A tryptophan flanked by prolines and a phenylalanine lies on a helix of our target, the DNA processing protein DprA from Lactobacillaceae, with charged loops nearby.

Here is the target sequence, possibly a single domain: MNKLTEFLVKCRMTGMVSNQILLKIIKISLKSDNLEDETRLMLEKEWELDKLNQFLLLLEGQDCINVKAINYLDEAYPQSLRTIYNPPALLFFEGNIALLKTECVAIIGSREATNYSFRCISTLVPRLVNRYTIVSGLANGADSMANEEALVYGKTIAVLGSSLNQAFPTKNCHLQKAIAKNGLLITEYPVGDSIEPWHFPQRNRIIAGLSQKIIVTEAKLKSGSMITVDLALENGREVLALPGRIDSELSRGCNSLIEQGATPLIDFDNL

And here is our starting design, a 70-residue minibinder: MSRVVELAEKFLELLEEVGGNNPSYRFFYNAMIEILEMYKDGEITEEEAAKFFEPLIEALKEKIKKEKKQ

This is the structural model for those sequences.
């Protein structure tokens, strides 16, 4: 790790700094050679003395040995992710970091994904991996199906809402380990962080921000998959939706997206 | 009625007070959806889901209180 990344990791591991504060530290690094002193001065304006002293004590105790991370300014950090609202200042990772510089397509869908999703994903992924890396969140259902199919080609990124050493969901722990070895795991959350409910919507912005295209296979109208699609649309990304039967609840989200102008996924050869 | 359902209903009542389409509160709605989906899928227990909801409810109440002072 370079010196800036090491300092940012130590700050983050105190548990006291937000992503917005980390982005301010990065901005300081562009303007000053005295990063540590200028960071302290910035925090003095925002925090009471007791809070600042607690932070400085915790910061001195941090150890980055065996931590793999990149920061917003690093060459490995993809430009598509830099442009989203509240871009991650740090990404912790395990596996093939070069995948972040490749063109990415997200495949997402319901945790209740049916065989319809599985047939779509197993048909699509071999066609996509010639050009694209497949991004998903390793949730049950469509996410893990997409990650698993693309892993065969070493062309997958899993974006976690947990630290690298926690499997969530627990039943995907073997797939997570296999992706660490033959693909790429990324997360905003260092070892030692507890899983919190806001991790999941925060993680979804990274899936959407990495990806040039978002493919959704099955989704209910009110679902996490539809939320991720909305984030992708806000960032100008292309959305493709798998059409389904009018009477299937798991197709209502995708059919609604198509009605609103998303590309219906009906020709798997021209993606 | 389960504790998860009671907490979800309380959370939704708070969100309705500020308008369902208010982008300042979209993050809270998204977090609720994720918790409910994890619970329905069996990834978390009822007790774990409640522990996720409780701090979100408190954070949402504080945000609403802060914005009313403005």
């Amino acid at each position: 790790m370079n010196k800036l990344t090491e300092f940012l990791v130590k700050c983050r591991m105190t548990g006291m700094v937000s992503n917005q504060i980390l982005l301010k530290i990065i901005k300081i690094s562009l303007k000053s050679d005295n990063l540590e002193d200028e960071t302290r001065l910035m925090l003095e304006k925002e925090w009471e003395l007791d809070k600042l002293n607690q932070f400085l004590l915790l910061l001195e105790g941090q150890d980055c040995i065996n931590v793999k991370a990149i920061n917003y300014l690093d060459e490995a950090y993809p430009q598509s992710l830099r442009t989203i609202y509240n871009p991650p200042a740090l990404l912790f990772f395990e596996g093939n970091i070069a995948l972040l510089k490749t063109e990415c397509v997200a495949i997402i869908g319901s945790r209740e994904a049916t065989n319809y999703s599985f047939r779509c994903i197993s048909t699509l992924v071999p066609r996509l991996v010639n050009r694209y890396t497949i991004v998903s969140g390793l949730a049950n259902g469509a996410d893990s199906m997409a990650n698993e199919e693309a892993l065969v080609y070493g062309k997958t990124i899993a974006v976690l809402g947990s630290s690298l050493n926690q499997a969530f969901p627990t039943k995907n722990c073997h797939l997570q380990k296999a992706i660490a070895k033959n693909g790429l795991l990324i997360t905003e959350y260092p070892v030692g962080d507890s899983i919190e409910p806001w991790h999941f919507p925060q993680r979804n912005r990274i899936i959407a921000g990495l990806s040039q295209k978002i493919i959704v296979t099955e989704a209910k109208l009110k679902s996490g998959s539809m939320i991720t699609v909305d984030l992708a649309l806000e960032n100008g990304r292309e959305v493709l939706a798998l059409p389904g039967r009018i009477d299937s609840e798991l197709s209502r989200g995708c059919n609604s997206l198509i009605e609103q102008g998303a590309t219906p996924l009906i020709d798997f050869d021209n993606l | 009625m389960s504790r998860v359902v009671e907490l979800a209903e309380k959370f939704l009542e708070l969100l309705e007070e500020v308008g369902g389409n208010n982008p300042s509160y979209r993050f809270f709605y998204n977090a609720m959806i994720e918790i409910l989906e994890m619970y329905k899928d069996g990834e978390i227990t009822e007790e774990e889901a409640a522990k996720f909801f409780e701090p979100l409810i408190e954070a949402l109440k504080e945000k609403i209180k802060k914005e009313k002072k403005q």

Every structure, and every verdict on binding, is computed rather than measured. Each round edits the best design so far, the incumbent. Edited residues are the binder's, and the partners they touch are the target's.

We begin with F27H, in helix 2. The starting design has no reliable pose, so we cannot say what Phe27 touches. Binding is predicted to be diminished by the edit. The histidine variant has no dependable placement either, leaving no contacts to explain why.

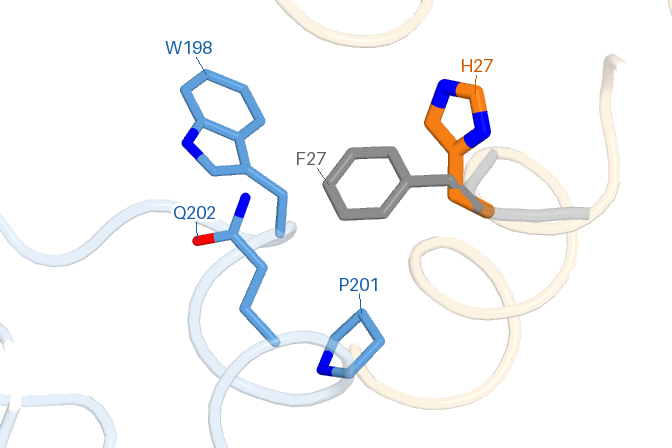
F27H near the target's Trp198, Pro201 and Gln202, with the old side chain gray, the new one orange and target residues blue. The close-ups each come from a single predicted structure, whose polar contacts are dashed; some don't hold up in repeat predictions, and the text doesn't count them.

Next is P55R, in helix 3, where Pro55 likewise has no contacts we can trust. It would seem that this leaves predicted affinity far higher, and it becomes the incumbent. A definite pose emerges, with Arg55 forming a salt bridge to the target's Glu196 and lying against Pro197 and Trp198. Arginine offers both charge and a long packing surface, and removing proline may also steady the helix.

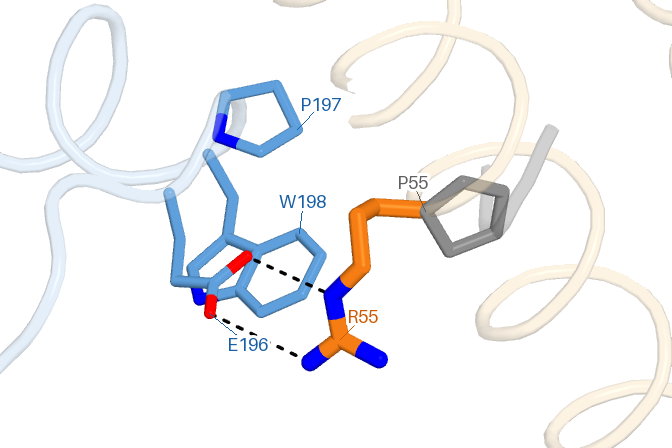
P55R with the target's Glu196, Pro197 and Trp198.

Now take E37W with M38L, in helix 2. Glu37 pairs with the target's Arg111, touches Ser223 and hydrogen-bonds to the Gly224 backbone, while Met38 rests on Phe168 and Phe200. The variant's computed affinity falls far below the incumbent's. The pose becomes uncertain. Tryptophan cannot replace the charge, and branched leucine may fit poorly, but we cannot apportion blame.

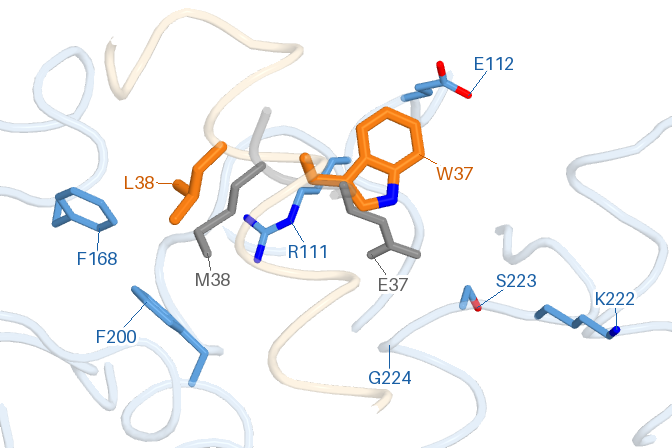
E37W and M38L with the target's Arg111, Phe168, Phe200 and Gly224.

E43R comes with R55I. Glu43, in a binder loop, makes a salt bridge to the target's Arg111, hydrogen-bonds to the Asn140 backbone and touches Pro169; Arg55 holds Glu196. The takeaway is that modelled binding deteriorates sharply. No reliable pose remains, plausibly because two salt bridges go and a positive charge now faces Arg111.

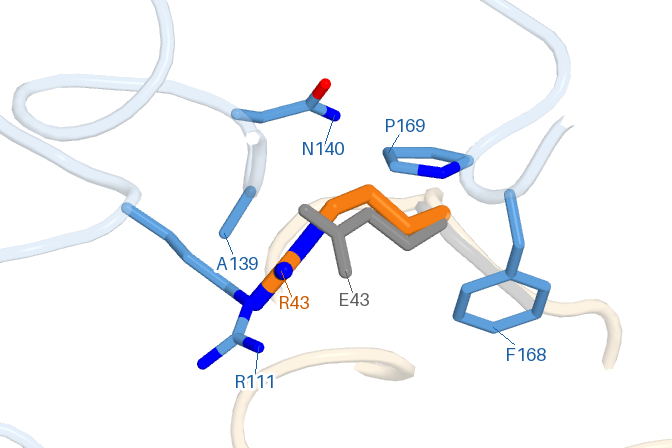
E43R, overlaid on the earlier pose, with the target's Arg111, Asn140 and Pro169.

E43I and A59V change that same glutamate and the helix 3 alanine that touches the target's Trp198. Edited this way, the binder is expected to bind far less strongly. Again the placement is uncertain. Isoleucine cannot make a salt bridge, a likely cost, though this round does not separate the edits.

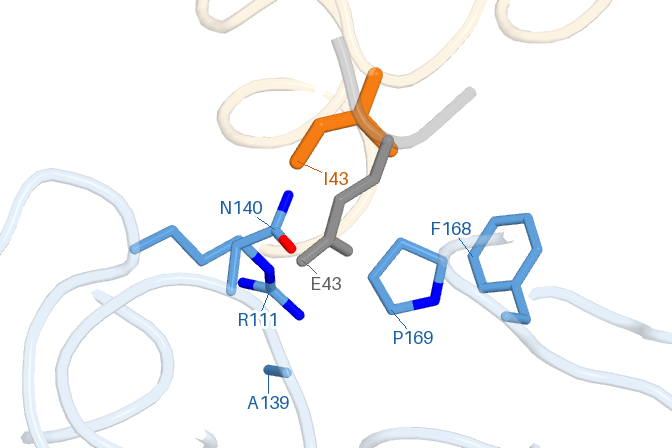
E43I with the target's Arg111, Asn140 and Pro169.

Here we examine M38D with D41E. Met38 sits on the two target phenylalanines, and Asp41 touches Arg111 and hydrogen-bonds to Asn140. Predicted binding is greatly diminished. The model cannot settle on a pose. A carboxylate against aromatic rings is the natural suspect, though the longer side chain at 41 may contribute.

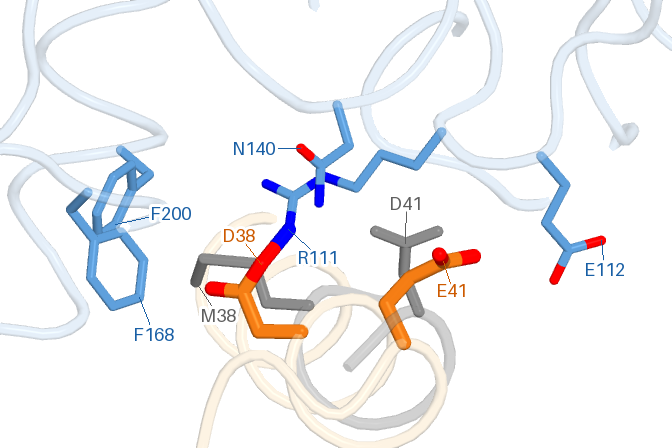
M38D and D41E with the target's Arg111, Asn140, Phe168 and Phe200.

Consider K40Y with E43N. Lys40, in helix 2, pairs with the target's Glu112 but lies near the like-charged Lys220; Glu43 pairs with Arg111. These edits appear to leave computed affinity much lower. Tyr40 finds no lasting partner, and Asn43 has only a hydrogen bond to Asn140. Losing both salt bridges probably accounts for it.

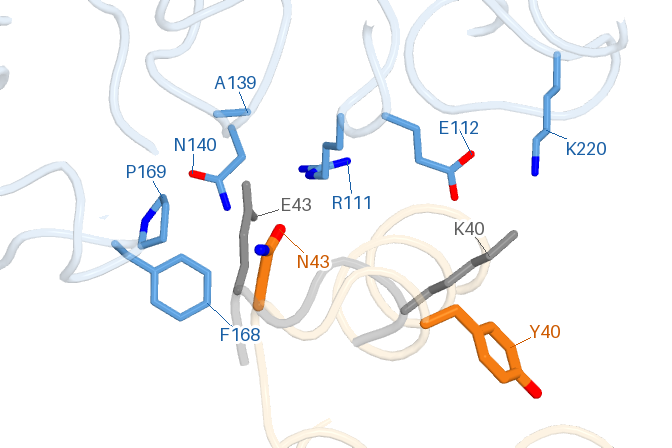
E43N and K40Y with the target's Arg111, Glu112, Asn140 and Lys220.

D41G and E43L replace two acids that both touch the target's Arg111 and Asn140. Predicted affinity drops steeply relative to the incumbent. Gly41 makes no stable contact, Leu43 merely leans on Asn140 and Pro169, and the binder's Lys40 loses Glu112. Nonpolar contact seems a poor substitute for this polar network.

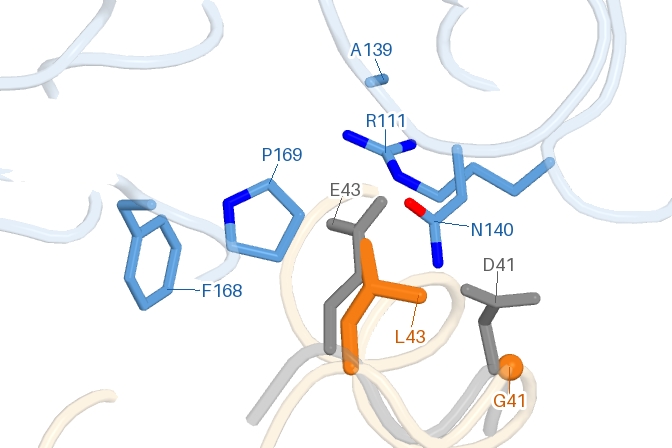
E43L and D41G with the target's Arg111, Asn140 and Pro169.

We turn to I35T and F52M. Ile35, in helix 2, touches the target's Pro197, and Phe52, in helix 3, spans Ile195, Glu196 and Pro197. The verdict is that modelled binding improves, and both edits carry forward. Thr35 only grazes Pro197, Met52 keeps that proline alone, and the binder's Asn30 gains Pro201. Less bulk may let the helices seat better, but the contacts give no clear explanation.

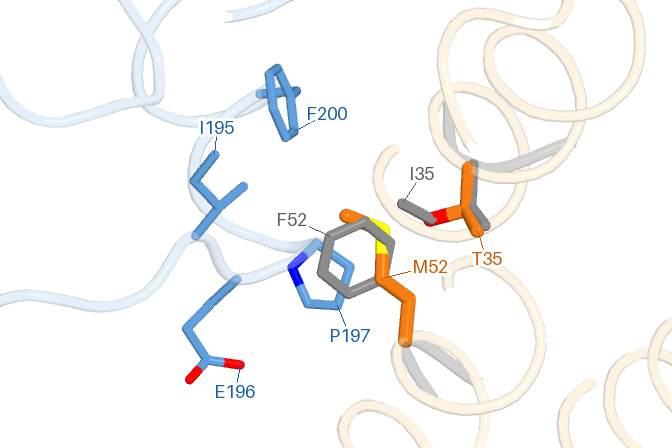
F52M and I35T with the target's Ile195, Glu196 and Pro197.

E43D, on its own, shortens the glutamate that pairs with the target's Arg111. With this edit, the binder is expected to bind less strongly. Asp43 still meets Asn140 and Pro169, but the salt bridge is gone. The charge is unchanged, so reach appears to matter.

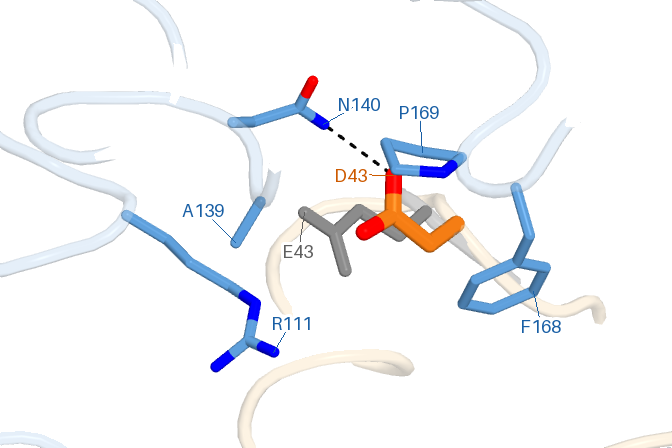
E43D with the target's Arg111, Asn140 and Pro169.

Now we examine M38F, at the methionine resting on the target's Phe168 and Phe200. Computed binding is greatly diminished. Phe38 keeps both partners and adds Arg111, but the binder's Glu37 loses its bond to Gly224, and Asp41 its bond to Asn140. Despite new contacts elsewhere, the rigid ring seems to disturb its polar neighbors.

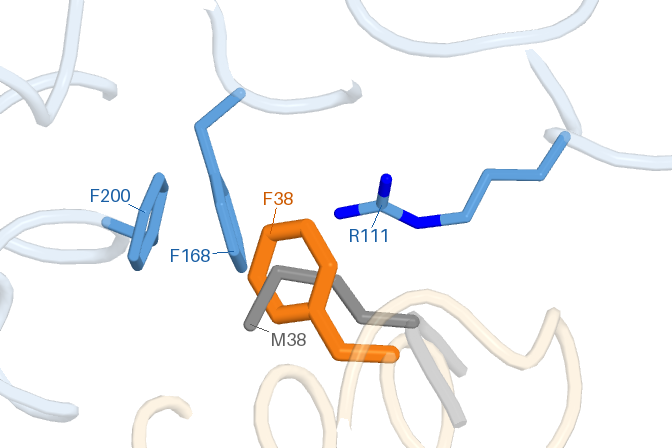
M38F with the target's Arg111, Phe168 and Phe200.

P23Y joins E43D. Pro23, in a loop, has no regular partner, while Glu43 holds the target's Arg111. The pair would seem to leave predicted affinity lower. Tyr23 reaches Tyr85 and Asp43 picks up Phe168, but apparently neither makes up for the missing salt bridge.

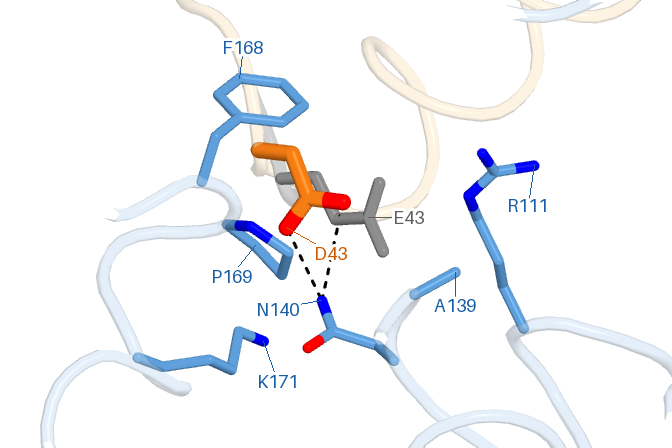
E43D with the target's Arg111, Asn140, Phe168 and Pro169.

N30Q and I33L both lie in helix 2. Asn30 touches the target's Pro201 and Ile227, and Ile33 touches Ser223. The variant's modelled affinity rises, making it the incumbent. Gln30 keeps both contacts and adds hydrogen bonds to Thr228 and the Gly224 backbone, Leu33 stays on Ser223, and the binder's Arg26 gains Ile227. Glutamine's extra reach is an appealing explanation, though leucine may share the credit.

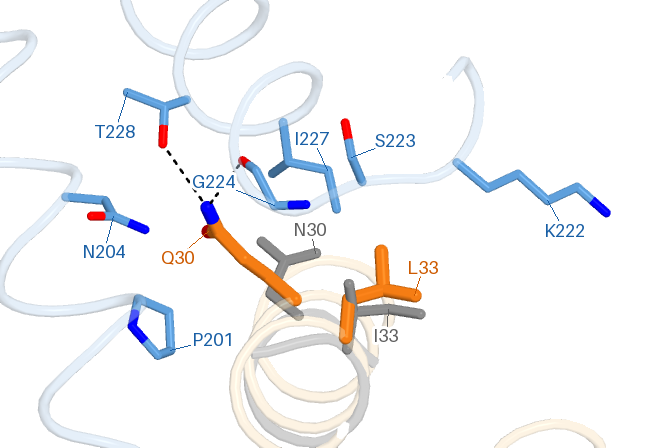
N30Q and I33L with the target's Pro201, Ser223, Gly224, Ile227 and Thr228.

R26K changes the helix 2 arginine that lies on the target's Ile227 and pairs with Glu234. The takeaway is that predicted binding holds steady, so the incumbent stays. Lys26 preserves both interactions, suggesting that either long, positive side chain serves.

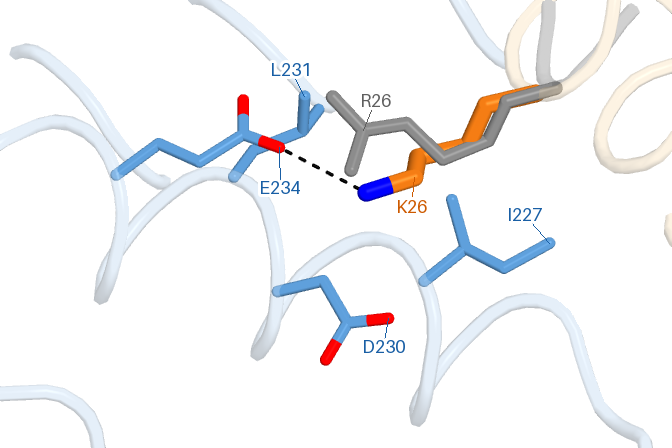
R26K with the target's Ile227 and Glu234.

Take G19P with D41Q. Gly19, in a loop, has no lasting target contact; Asp41 meets Arg111 and Asn140. So edited, the binder is expected to bind about as strongly, and we keep the incumbent. Pro19 also lacks a partner, while Gln41 touches Arg111 and Glu112 without the Asn140 hydrogen bond. That bond and the charge at 41 thus look dispensable here.

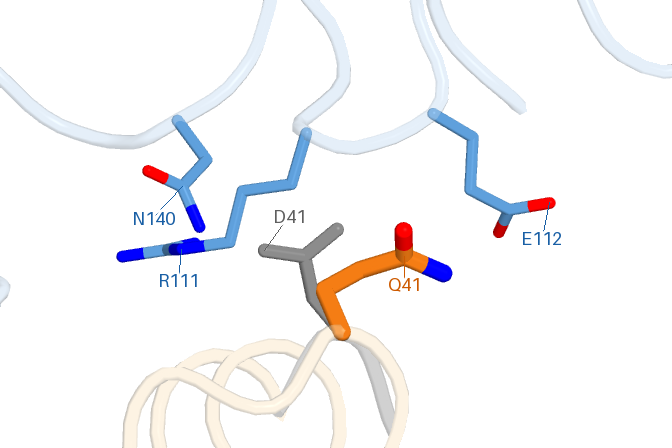
D41Q with the target's Arg111, Glu112 and Asn140.

Here we examine Y29M with A59V. Tyr29, in helix 2, rests on the target's Ile227, and Ala59 on Trp198. Computed binding is essentially unaffected, and neither edit is kept. Both replacements retain their partners, although the binder's Arg55 slips off Pro197. Valine's tolerance here points toward E43I as the trouble in their earlier pairing.

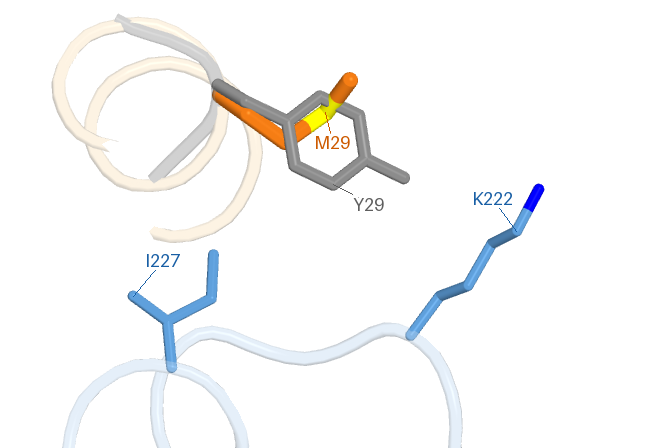
Y29M with the target's Lys222 and Ile227.

R26S comes with L33A. Arg26 engages the target's Ile227 and Glu234, and Leu33 sits against Ser223. These edits would seem to leave predicted affinity far lower. Ser26 has no stable partner, and Ala33 only brushes Gly224 and Ile227. The binder's Tyr29 also loses Ile227, and Gln30 both hydrogen bonds, so shortening the two side chains probably loosens this whole stretch.

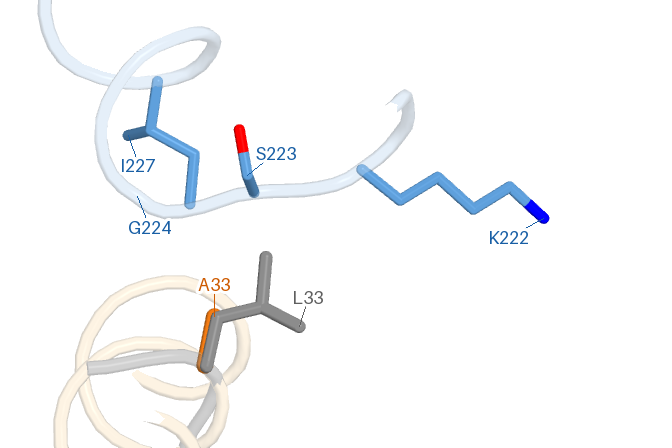
L33A with the target's Ser223, Gly224 and Ile227.

The best design overall therefore carries P55R, I35T, F52M, N30Q and I33L. It has a confident modelled interface and is predicted to bind far better than the start.

Its sequence is: MSRVVELAEKFLELLEEVGGNNPSYRFFYQAMLETLEMYKDGEITEEEAAKMFERLIEALKEKIKKEKKQ

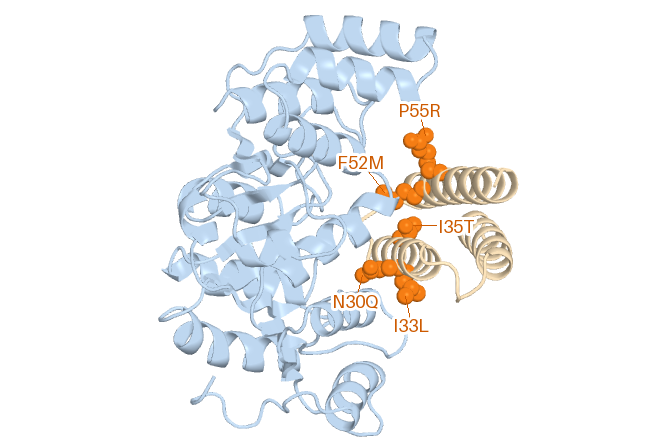
The final complex, with the target pale blue, the binder pale orange and side chains that differ from the start as orange spheres.

So what does this target want? The predictions favor acids around its Arg111, supplied by the binder's Glu34, Glu37 and Glu43, with glutamate's full length at 43. They favor arginine at binder position 55, facing Glu196 and Trp198, and arginine or lysine at 26, facing Glu234. Between these charges, they favor flexible methionine at 38 against the two phenylalanines, and the binder's Phe27 beside Trp198 and Pro201. Glutamine at 30 with leucine at 33 suits the target's stretch from Ser223 to Thr228, while threonine at 35 with methionine at 52 suits Pro197. Binder positions 19, 29, 41 and 59 appear to allow some variation. The predictions argue against shortening or neutralizing Glu43, placing a ring or a charge at 38, and trimming 26 and 33 together.